The binder covers an exposed β-strand of the target, a HicB-like antitoxin domain-containing protein from Eubacteriales, along with a neighbouring helix and loops rich in acidic side chains. It is a helical minibinder of 68 residues. Every structure and outcome here is computed, and none comes from experiment.

Target sequence: MKQVYPTFIVNTNDGSEHPFLVCVPDMEIFTEGDTFADAIEMARDAIGLTGISMEDHKEQLPVPSDQNTAIGKVKHDTEDIDFSKGILTYVDVDFSEYRKKIDTKTVRRNVALPSWLNYEAEHAGINVSRVLQEALMNVLNVKRNI

Starting binder sequence: GPREELEAVVREMEELAKLSPRLERLRVQAEVAASFWEASGLTSPSDRIFFELNRNRFLRAVEEALAQ

Structure prediction before any mutation:
Amino acid sequence: MKQVYPTFIVNTNDGSEHPFLVCVPDMEIFTEGDTFADAIEMARDAIGLTGISMEDHKEQLPVPSDQNTAIGKVKHDTEDIDFSKGILTYVDVDFSEYRKKIDTKTVRRNVALPSWLNYEAEHAGINVSRVLQEALMNVLNVKRNI
Amino acid sequence: GPREELEAVVREMEELAKLSPRLERLRVQAEVAASFWEASGLTSPSDRIFFELNRNRFLRAVEEALAQ
């Protein structure tokens, strides 16, 4: 089933690595990207994963909002960013095709650590989330640039 | 400090997220956002906003679930 969801993208232009902030109000998604194109792809990926999770839990997929409803939703859900002032686009996702794409590999969104390792890291004051994220970003960036 | 506070928030979200699949999805998004902000050394404004957006939506969703 293909669905098309309204998606709001704001360029913070703050010099950070991920200056494009993204909201997909119907799917309860906030994500970010390093370019506008990356932001769209990050949105498509988040919509696909969220929709598959909903299907696996026997939840109904959200009906895509019209423009006025979507604008209203983003005005009420933000603090420092007014997504209604950003670029409104529409991101299509085919959930059947997306499921086939992810079924060809083992992917875990949460990293499971051995309990002894997690315990040692906590008692040593190590920020596990930071170490894992930095390591993954370095590996992926090197592989992508080769 | 700020890093310890962030870690405490993430741990608390894990317990609250057990209430529903919706909360688990929102927790995962908030943890990813926390990881990006931590990787910036807690200095990136857009990563901070990204984390705060996800945290606040998660907390609001918890309030909604507890009100039911």
């Amino acid at each position: 089933m293909k669905q098309v969801y309204p998606t709001f993208i704001v360029n913070t232009n703050d010099g950070s690595e991920h200056p494009f902030l993204v909201c997909v109000p119907d799917m309860e998604i906030f994500t970010e990207g390093d370019t506008f194109a990356d932001a769209i792809e990050m949105a498509r990926d988040a919509i696909g994963l969220t929709g598959i999770s909903m299907e696996d839990h026997k939840e109904q997929l959200p009906v895509p909002s019209d423009q006025n409803t979507a604008i209203g939703k983003v005005k009420h859900d933000t603090e420092d960013i007014d997504f209604s002032k950003g670029i409104l686009t529409y991101v299509d996702v085919d959930f059947s095709e997306y499921r086939k794409k992810i079924d060809t590999k083992t992917v875990r969104r949460n990293v499971a650590l051995p309990s002894w390792l997690n315990y040692e890291a906590e008692h040593a004051g190590i920020n596990v989330s930071r170490v894992l994220q930095e390591a993954l970003m370095n590996v992926l960036n090197v592989k992508r640039n080769i | 400090g700020p890093r310890e506070e962030l870690e405490a928030v993430v741990r608390e979200m894990e317990e609250l997220a057990k209430l529903s699949p919706r909360l688990e999805r929102l927790r995962v998004q908030a943890e990813v956002a926390a990881s990006f902000w931590e990787a910036s050394g807690l200095t990136s404004p857009s990563d901070r906003i990204f984390f705060e957006l996800n945290r606040n939506r998660f907390l609001r969703a918890v309030e909604e679930a507890l009100a039911q």

The binder's second helix presents P21, R22, R25 and Q29 to the target's helix (T50 to H57) and strand (E28 to E32). Its third helix lays F50, L53, N54 and R57 around the target's F30, and I49 against the target's L21 and I81. Each mutant is made from, and compared with, the working design, meaning the best so far. All swaps are in the binder.

The first mutant is R25->Y + N54->V. R25 lies across the target's T50, S53 and M54, with a hydrogen bond to S53 and a salt bridge to E59, while N54 rests on the target's F30. The pair is predicted to be severely damaging, and no reliable pose emerges. Losing the arginine's charge and reach is a plausible cause, but the valine may share the blame.

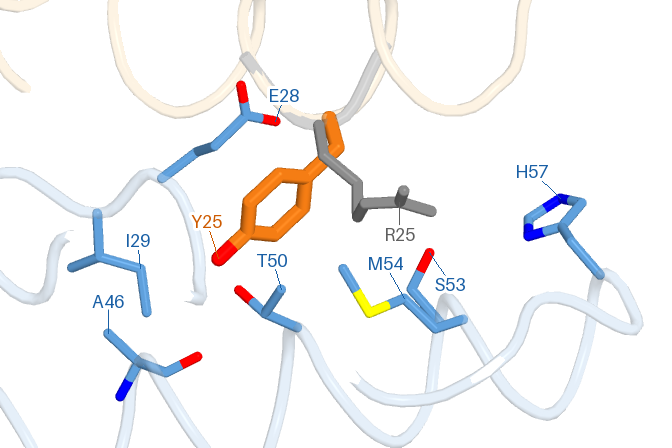
R25->Y overlaid on the earlier pose near the target's T50, S53, M54 and H57, with the old side chain gray, the new one orange and target residues blue. Here and below, any dashes link polar atoms that lie close in one sampled model; the text counts only contacts that most of the models share.

R48->L replaces a third-helix arginine that has no lasting contact with the target. The swap is predicted to be tolerated, with no real change. The pose moves, but leucine finds no partner either, and the working design keeps R48.

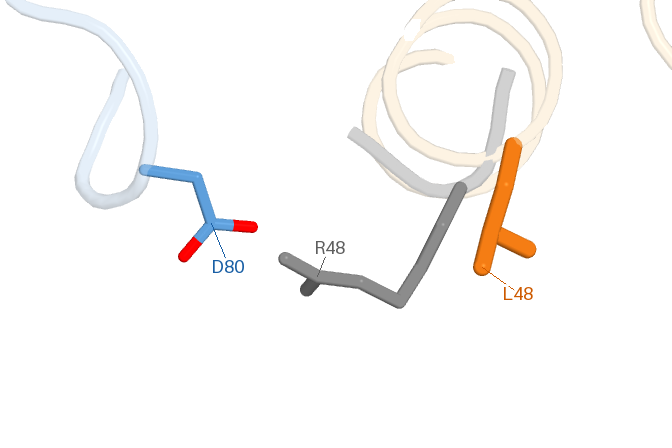
R48->L beside the target's D80.

E38->D shortens an acidic side chain on the second helix that makes no regular target contact. The mutant comes out level in the prediction and is not kept. Aspartate preserves the charge and likewise stays clear of the target.

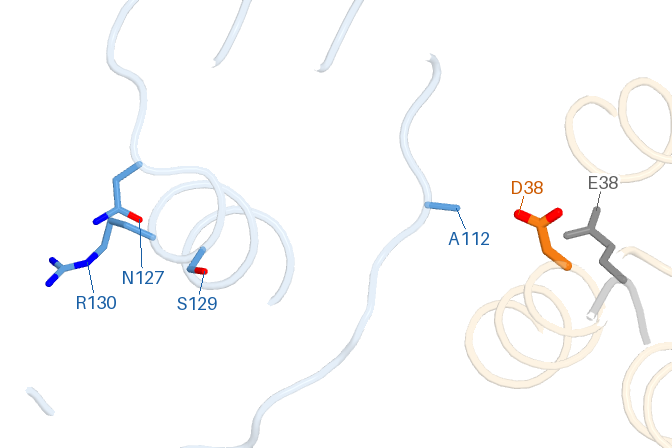
R48's neighbouring helix with E38->D, shown with the target's A112, N127, S129 and R130.

R25->T changes only the arginine that spans the target's helix and pairs with its E59. The mutant is predicted to bind worse, and its placement is uncertain. Threonine can form hydrogen bonds, but it is uncharged and probably too short to cover that stretch of helix.

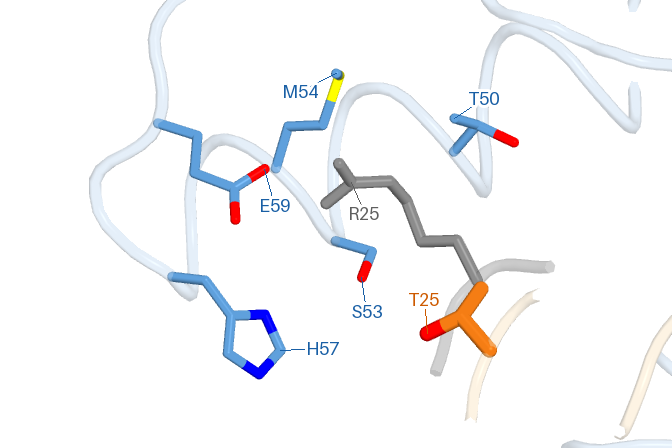
R25->T with the target's T50, S53, M54, H57 and E59.

R11->H + R25->L + E38->M combines a swap at the same arginine with swaps at first- and second-helix positions that lack stable contacts. The predicted effect is strongly negative, with no dependable pose. Leucine can pack but cannot bond to the target's S53 or E59, which makes it the likeliest culprit, though it is not tested alone.

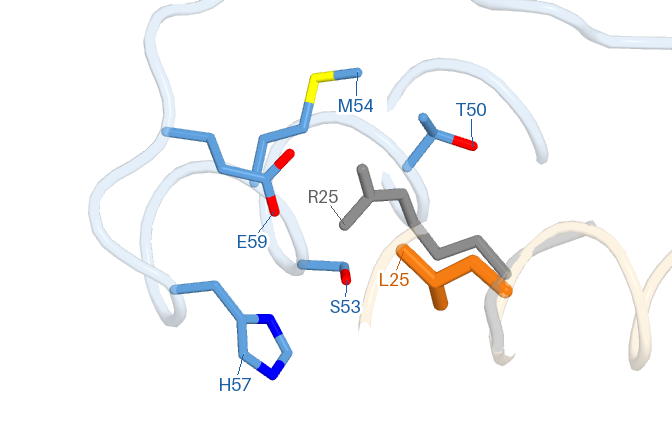
R25->L overlaid on the earlier pose, with the target's T50, S53, M54 and E59.

R22->Q alters the second-helix arginine that forms a salt bridge with the target's E28. This is predicted to destabilize the complex greatly, leaving the binder without a convincing placement. Glutamine is still long and polar, so the result suggests that the charge pairing with E28, or arginine's extra reach, matters here.

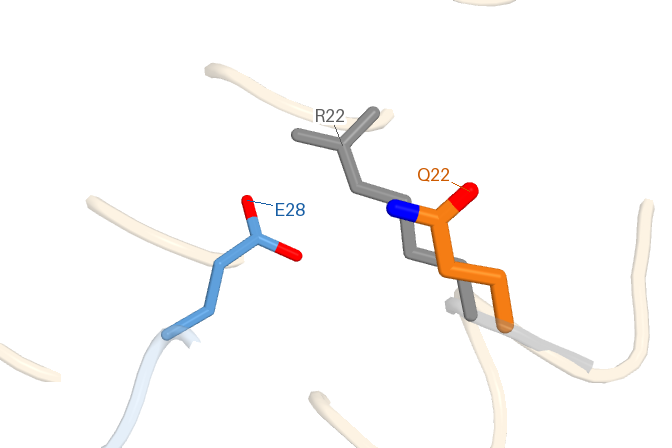
R22->Q overlaid on the earlier pose beside the target's E28.

F36->Y adds a hydroxyl to a second-helix ring that only grazes the target's E32. The prediction is essentially unchanged. Tyrosine settles against E32, and the binder's R57 gains a salt bridge to the target's D77, but these extra contacts bring no net benefit and the swap is dropped.

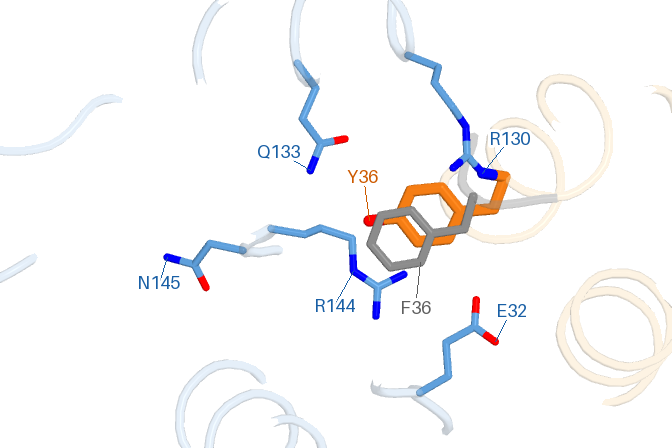
F36->Y with the target's E32, R130, Q133, R144 and N145.

F50->Y makes the same chemical change on the third helix, where the ring lies along the target's F30, T31 and E32. It is predicted to be advantageous, and Y50 enters the working design. Tyrosine keeps that packing, while the binder's N54 gains a hydrogen bond to the backbone of the target's F30. The hydroxyl has no identified partner, so the benefit may come from a small adjustment in how the helix sits on the strand.

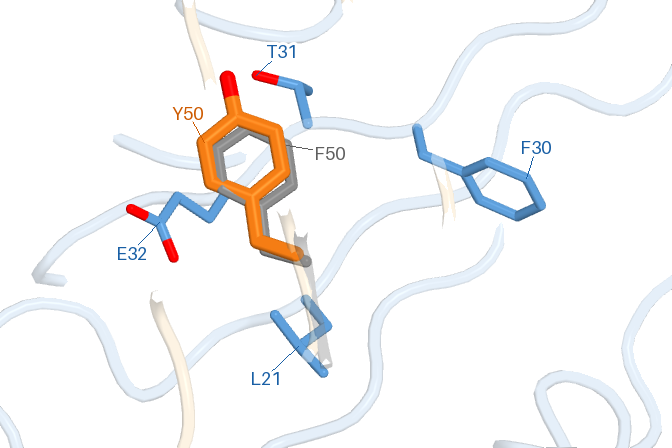
F50->Y with the target's L21, F30, T31 and E32.

In R25->E + S35->P + D47->Y, the binder's R25 is the partner of the target's E59, and S35 has no steady contact. D47 hydrogen-bonds to the target's H18 and sits near the like charge of its E32. The mutant comes out far behind in the prediction and yields no trustworthy pose. Glutamate could repel E59, proline could disrupt the second helix, and tyrosine could cost the H18 bond, but these effects cannot be separated.

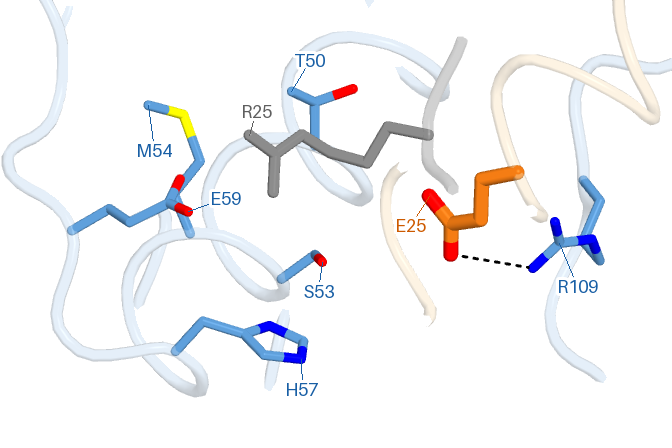
R25->E with the target's T50, S53, M54, E59 and R109.

Q29->Y + A39->Y places large rings on the second helix. Q29 hydrogen-bonds to the backbone of the target's E28 and F30 and leans on its I29, whereas A39 has no regular contact. The mutant is predicted to bind much worse. The pose moves, Y29 merely brushes the target's A46 and T50, and Y39 finds no partner. Glutamine's amide can both donate to and accept from an exposed strand, and losing it probably explains much of the drop, although neither swap is isolated.

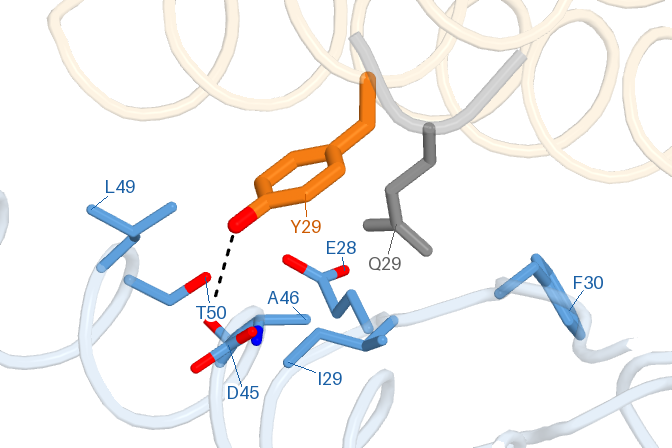
Q29->Y with the target's E28, I29, F30, A46 and T50.

R57->M changes a third-helix arginine that packs against the target's E28 and F30 and hydrogen-bonds to the E28 backbone. The swap is predicted to stabilize the complex and joins the working design. In a shifted pose, methionine keeps the packing but not the hydrogen bond, and the binder's Q29 loses its bond to the F30 backbone. The contacts alone do not explain the gain. Possibly a neutral side chain is easier to bury beside F30 than a charged one.

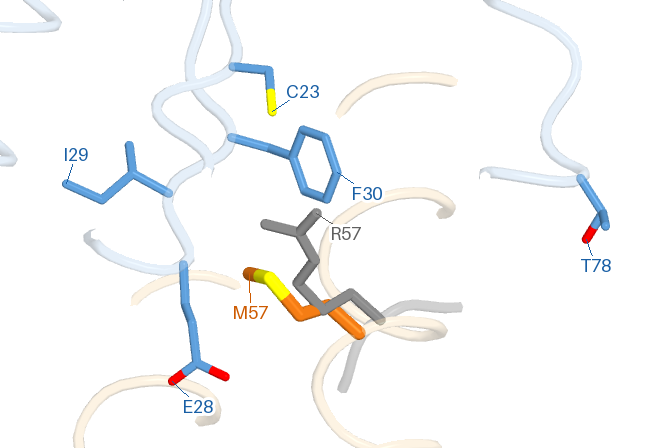
R57->M with the target's C23, E28, I29, F30 and T78.

P21->L + E24->L + A39->V makes the second helix more hydrophobic. Of the old residues, only P21 steadily touches the target, at H57. The combination is predicted to be highly damaging, and no credible pose is found. Proline may suit both the start of this helix and the fit against H57, but the other swaps could also contribute.

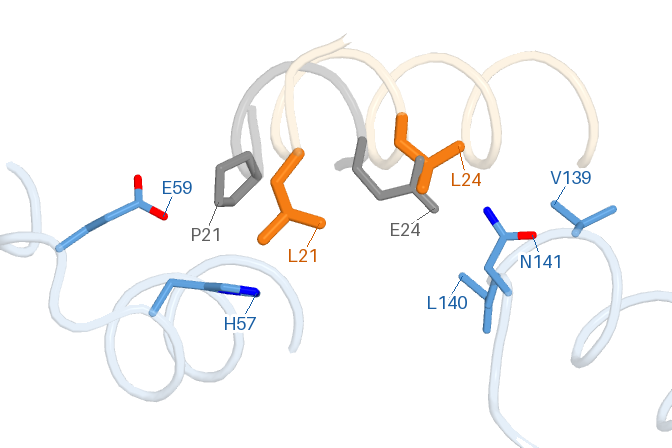
P21->L + E24->L overlaid on the earlier pose, with the target's H57, E59, V139 and L140.

S44->V + L53->A pairs a loop serine that skims the target's S16 with a third-helix leucine nestled against the target's F30, E79 and F83. The predicted effect is negative and large. Valine only skims D14 and S16, and alanine reaches F30 alone. The binder's S46 trades its bond to the target's H18 backbone for one to D14, while its R48 and I49 pick up the target's D80. Those gains do not compensate, perhaps because alanine leaves a gap beside F83, though the loop swap may also cost something.

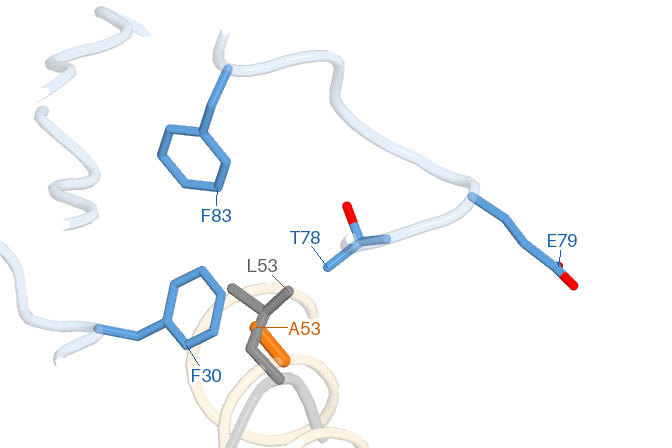
L53->A with the target's F30, T78, E79 and F83.

R25->M puts a long, flexible side chain in place of the arginine that contacts the target's T50, S53, M54 and E59. It is predicted to destabilize the complex severely, and the pose becomes unreliable. Methionine mimics arginine's hydrocarbon stem without its charged tip. Together with the threonine result, this suggests that the site needs both length and the polar links to S53 and E59.

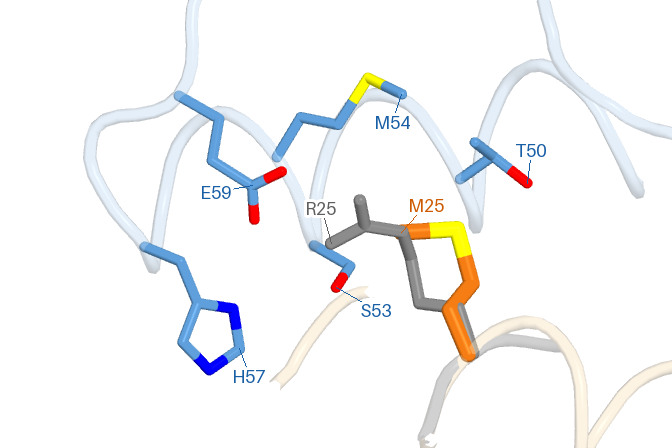
R25->M overlaid on the earlier pose, with the target's T50, S53, M54 and E59.

V28->A trims a second-helix residue with no persistent target contact. It is predicted to be tolerated, neither helping nor hurting, and is not carried forward. Alanine also has no partner, although the pose moves and the binder's R48 forms a salt bridge with the target's D80.

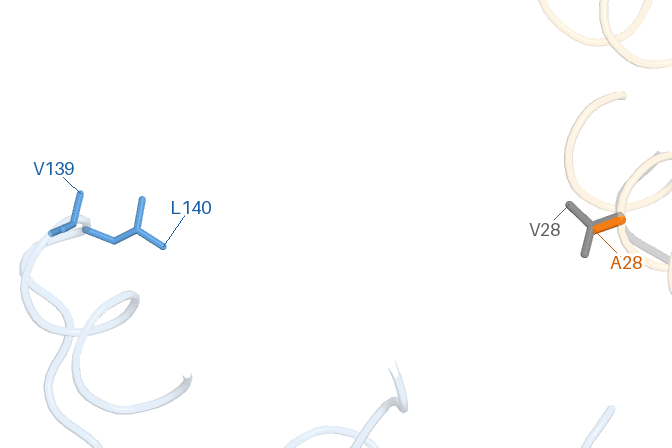
V28->A with the target's V139 and L140.

R25->L + Q29->I + Y50->G acts on both contacting helices. R25 holds the target's helix and E59, Q29 bonds to the target's E28 backbone, and Y50 covers the target's F30 to E32. The mutant is predicted to bind far worse, with no well-defined pose. The new side chains cannot form the old polar bonds, and glycine removes the ring while probably loosening its helix. Any of these could be responsible.

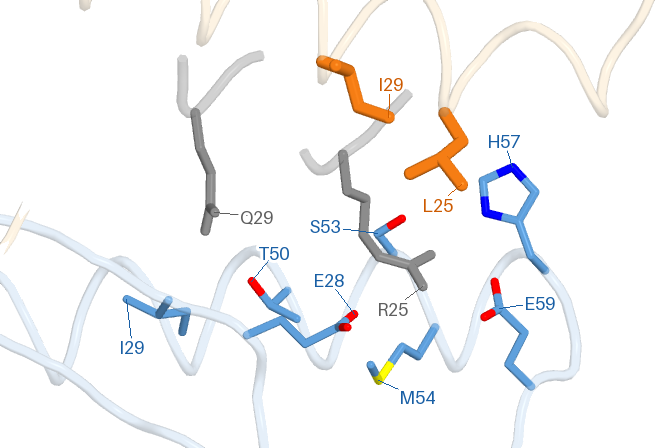
R25->L + Q29->I overlaid on the earlier pose, with the target's E28, I29, S53 and E59.

E7->R + F36->T reverses a first-helix charge that has no steady target contact and shrinks the ring that grazes the target's H18 and E32. The mutant comes out ahead in the prediction and becomes the working design. R7 has no partner and T36 grazes the same residues, so the contacts offer no explanation. A more positive binder might suit this acidic surface, but neither swap can be credited alone.

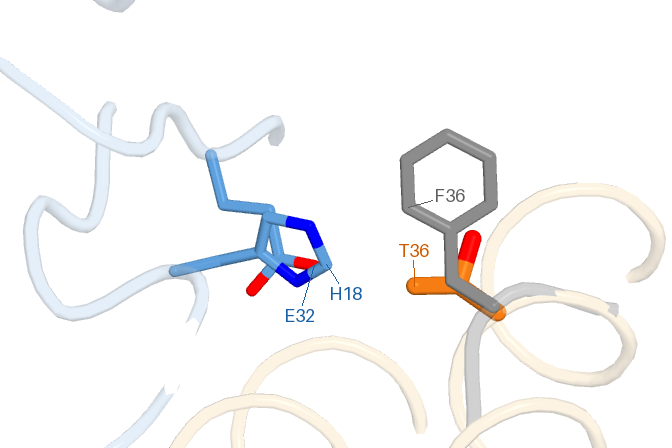
F36->T with the target's H18 and E32.

P2->E + R27->Y + M57->Q changes first- and second-helix positions without regular contacts, plus the methionine lying on the target's E28 and F30. The predicted effect is positive, and all three swaps are kept. E2 and Y27 make no steady contact. Q57 retains the packing and restores the hydrogen bond to the E28 backbone, while the binder's Q29 regains its bond to the F30 backbone. Glutamine may combine methionine's neutrality with arginine's hydrogen bonding, although its share of the gain is not isolated.

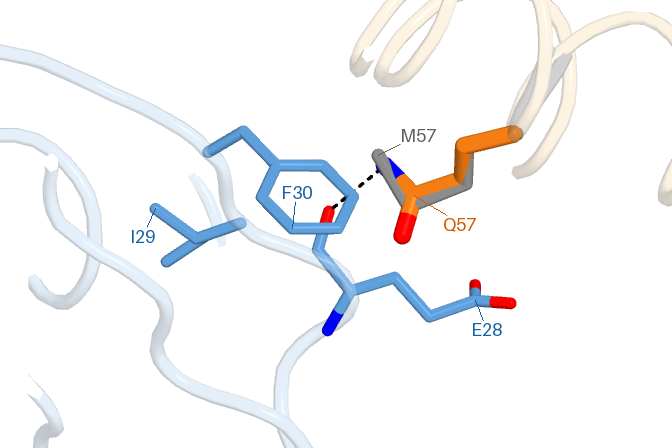
M57->Q with the target's E28, I29 and F30.

That mutant is the best design overall. It differs from the start by P2->E + E7->R + R27->Y + F36->T + F50->Y + R57->Q, has a confidently modelled interface, and is predicted to bind far better.

Final binder sequence: GEREELRAVVREMEELAKLSPRLERLYVQAEVAASTWEASGLTSPSDRIYFELNRNQFLRAVEEALAQ

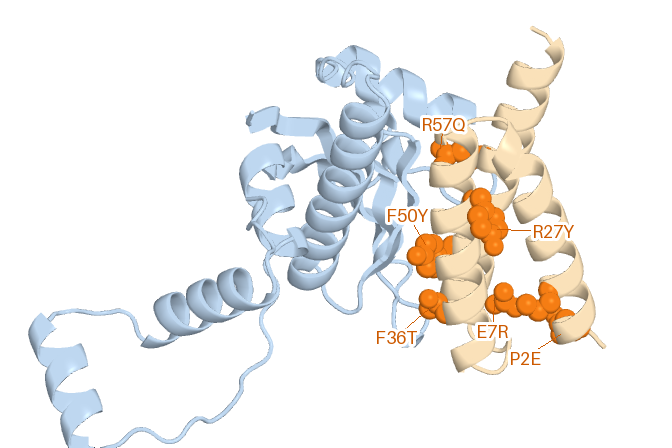
The final complex, with the target pale blue, the binder pale orange and side chains that differ from the start as orange spheres.

For this target, the predictions favor arginine at binder positions 22 and 25, the first paired with the target's E28 and the second spanning its helix to reach S53 and E59. Swapping either arginine alone is predicted to weaken binding. Along the target's strand, the favored design uses neutral amides, Q29, N54 and Q57, to bond to the backbone of E28 and F30. At binder position 57, a neutral side chain that packs on F30 is preferred to arginine, and at position 50, tyrosine is preferred to phenylalanine.

The binder's L53 against the target's F30 and F83, and its P21 against the target's H57, look worth keeping, though the evidence comes from combined swaps. Its I49 supplies further hydrophobic packing but is untested. Binder positions 28, 38 and 48 accept the swaps tried, and 36 does not appear to need a ring.

The predictions argue against removing either arginine's charge and, less directly, against replacing Q29 with a ring or hydrophobe or shrinking Y50 or L53. They also give no reason to chase added salt bridges to the target's D77 or D80, which appear in several mutants without a predicted gain.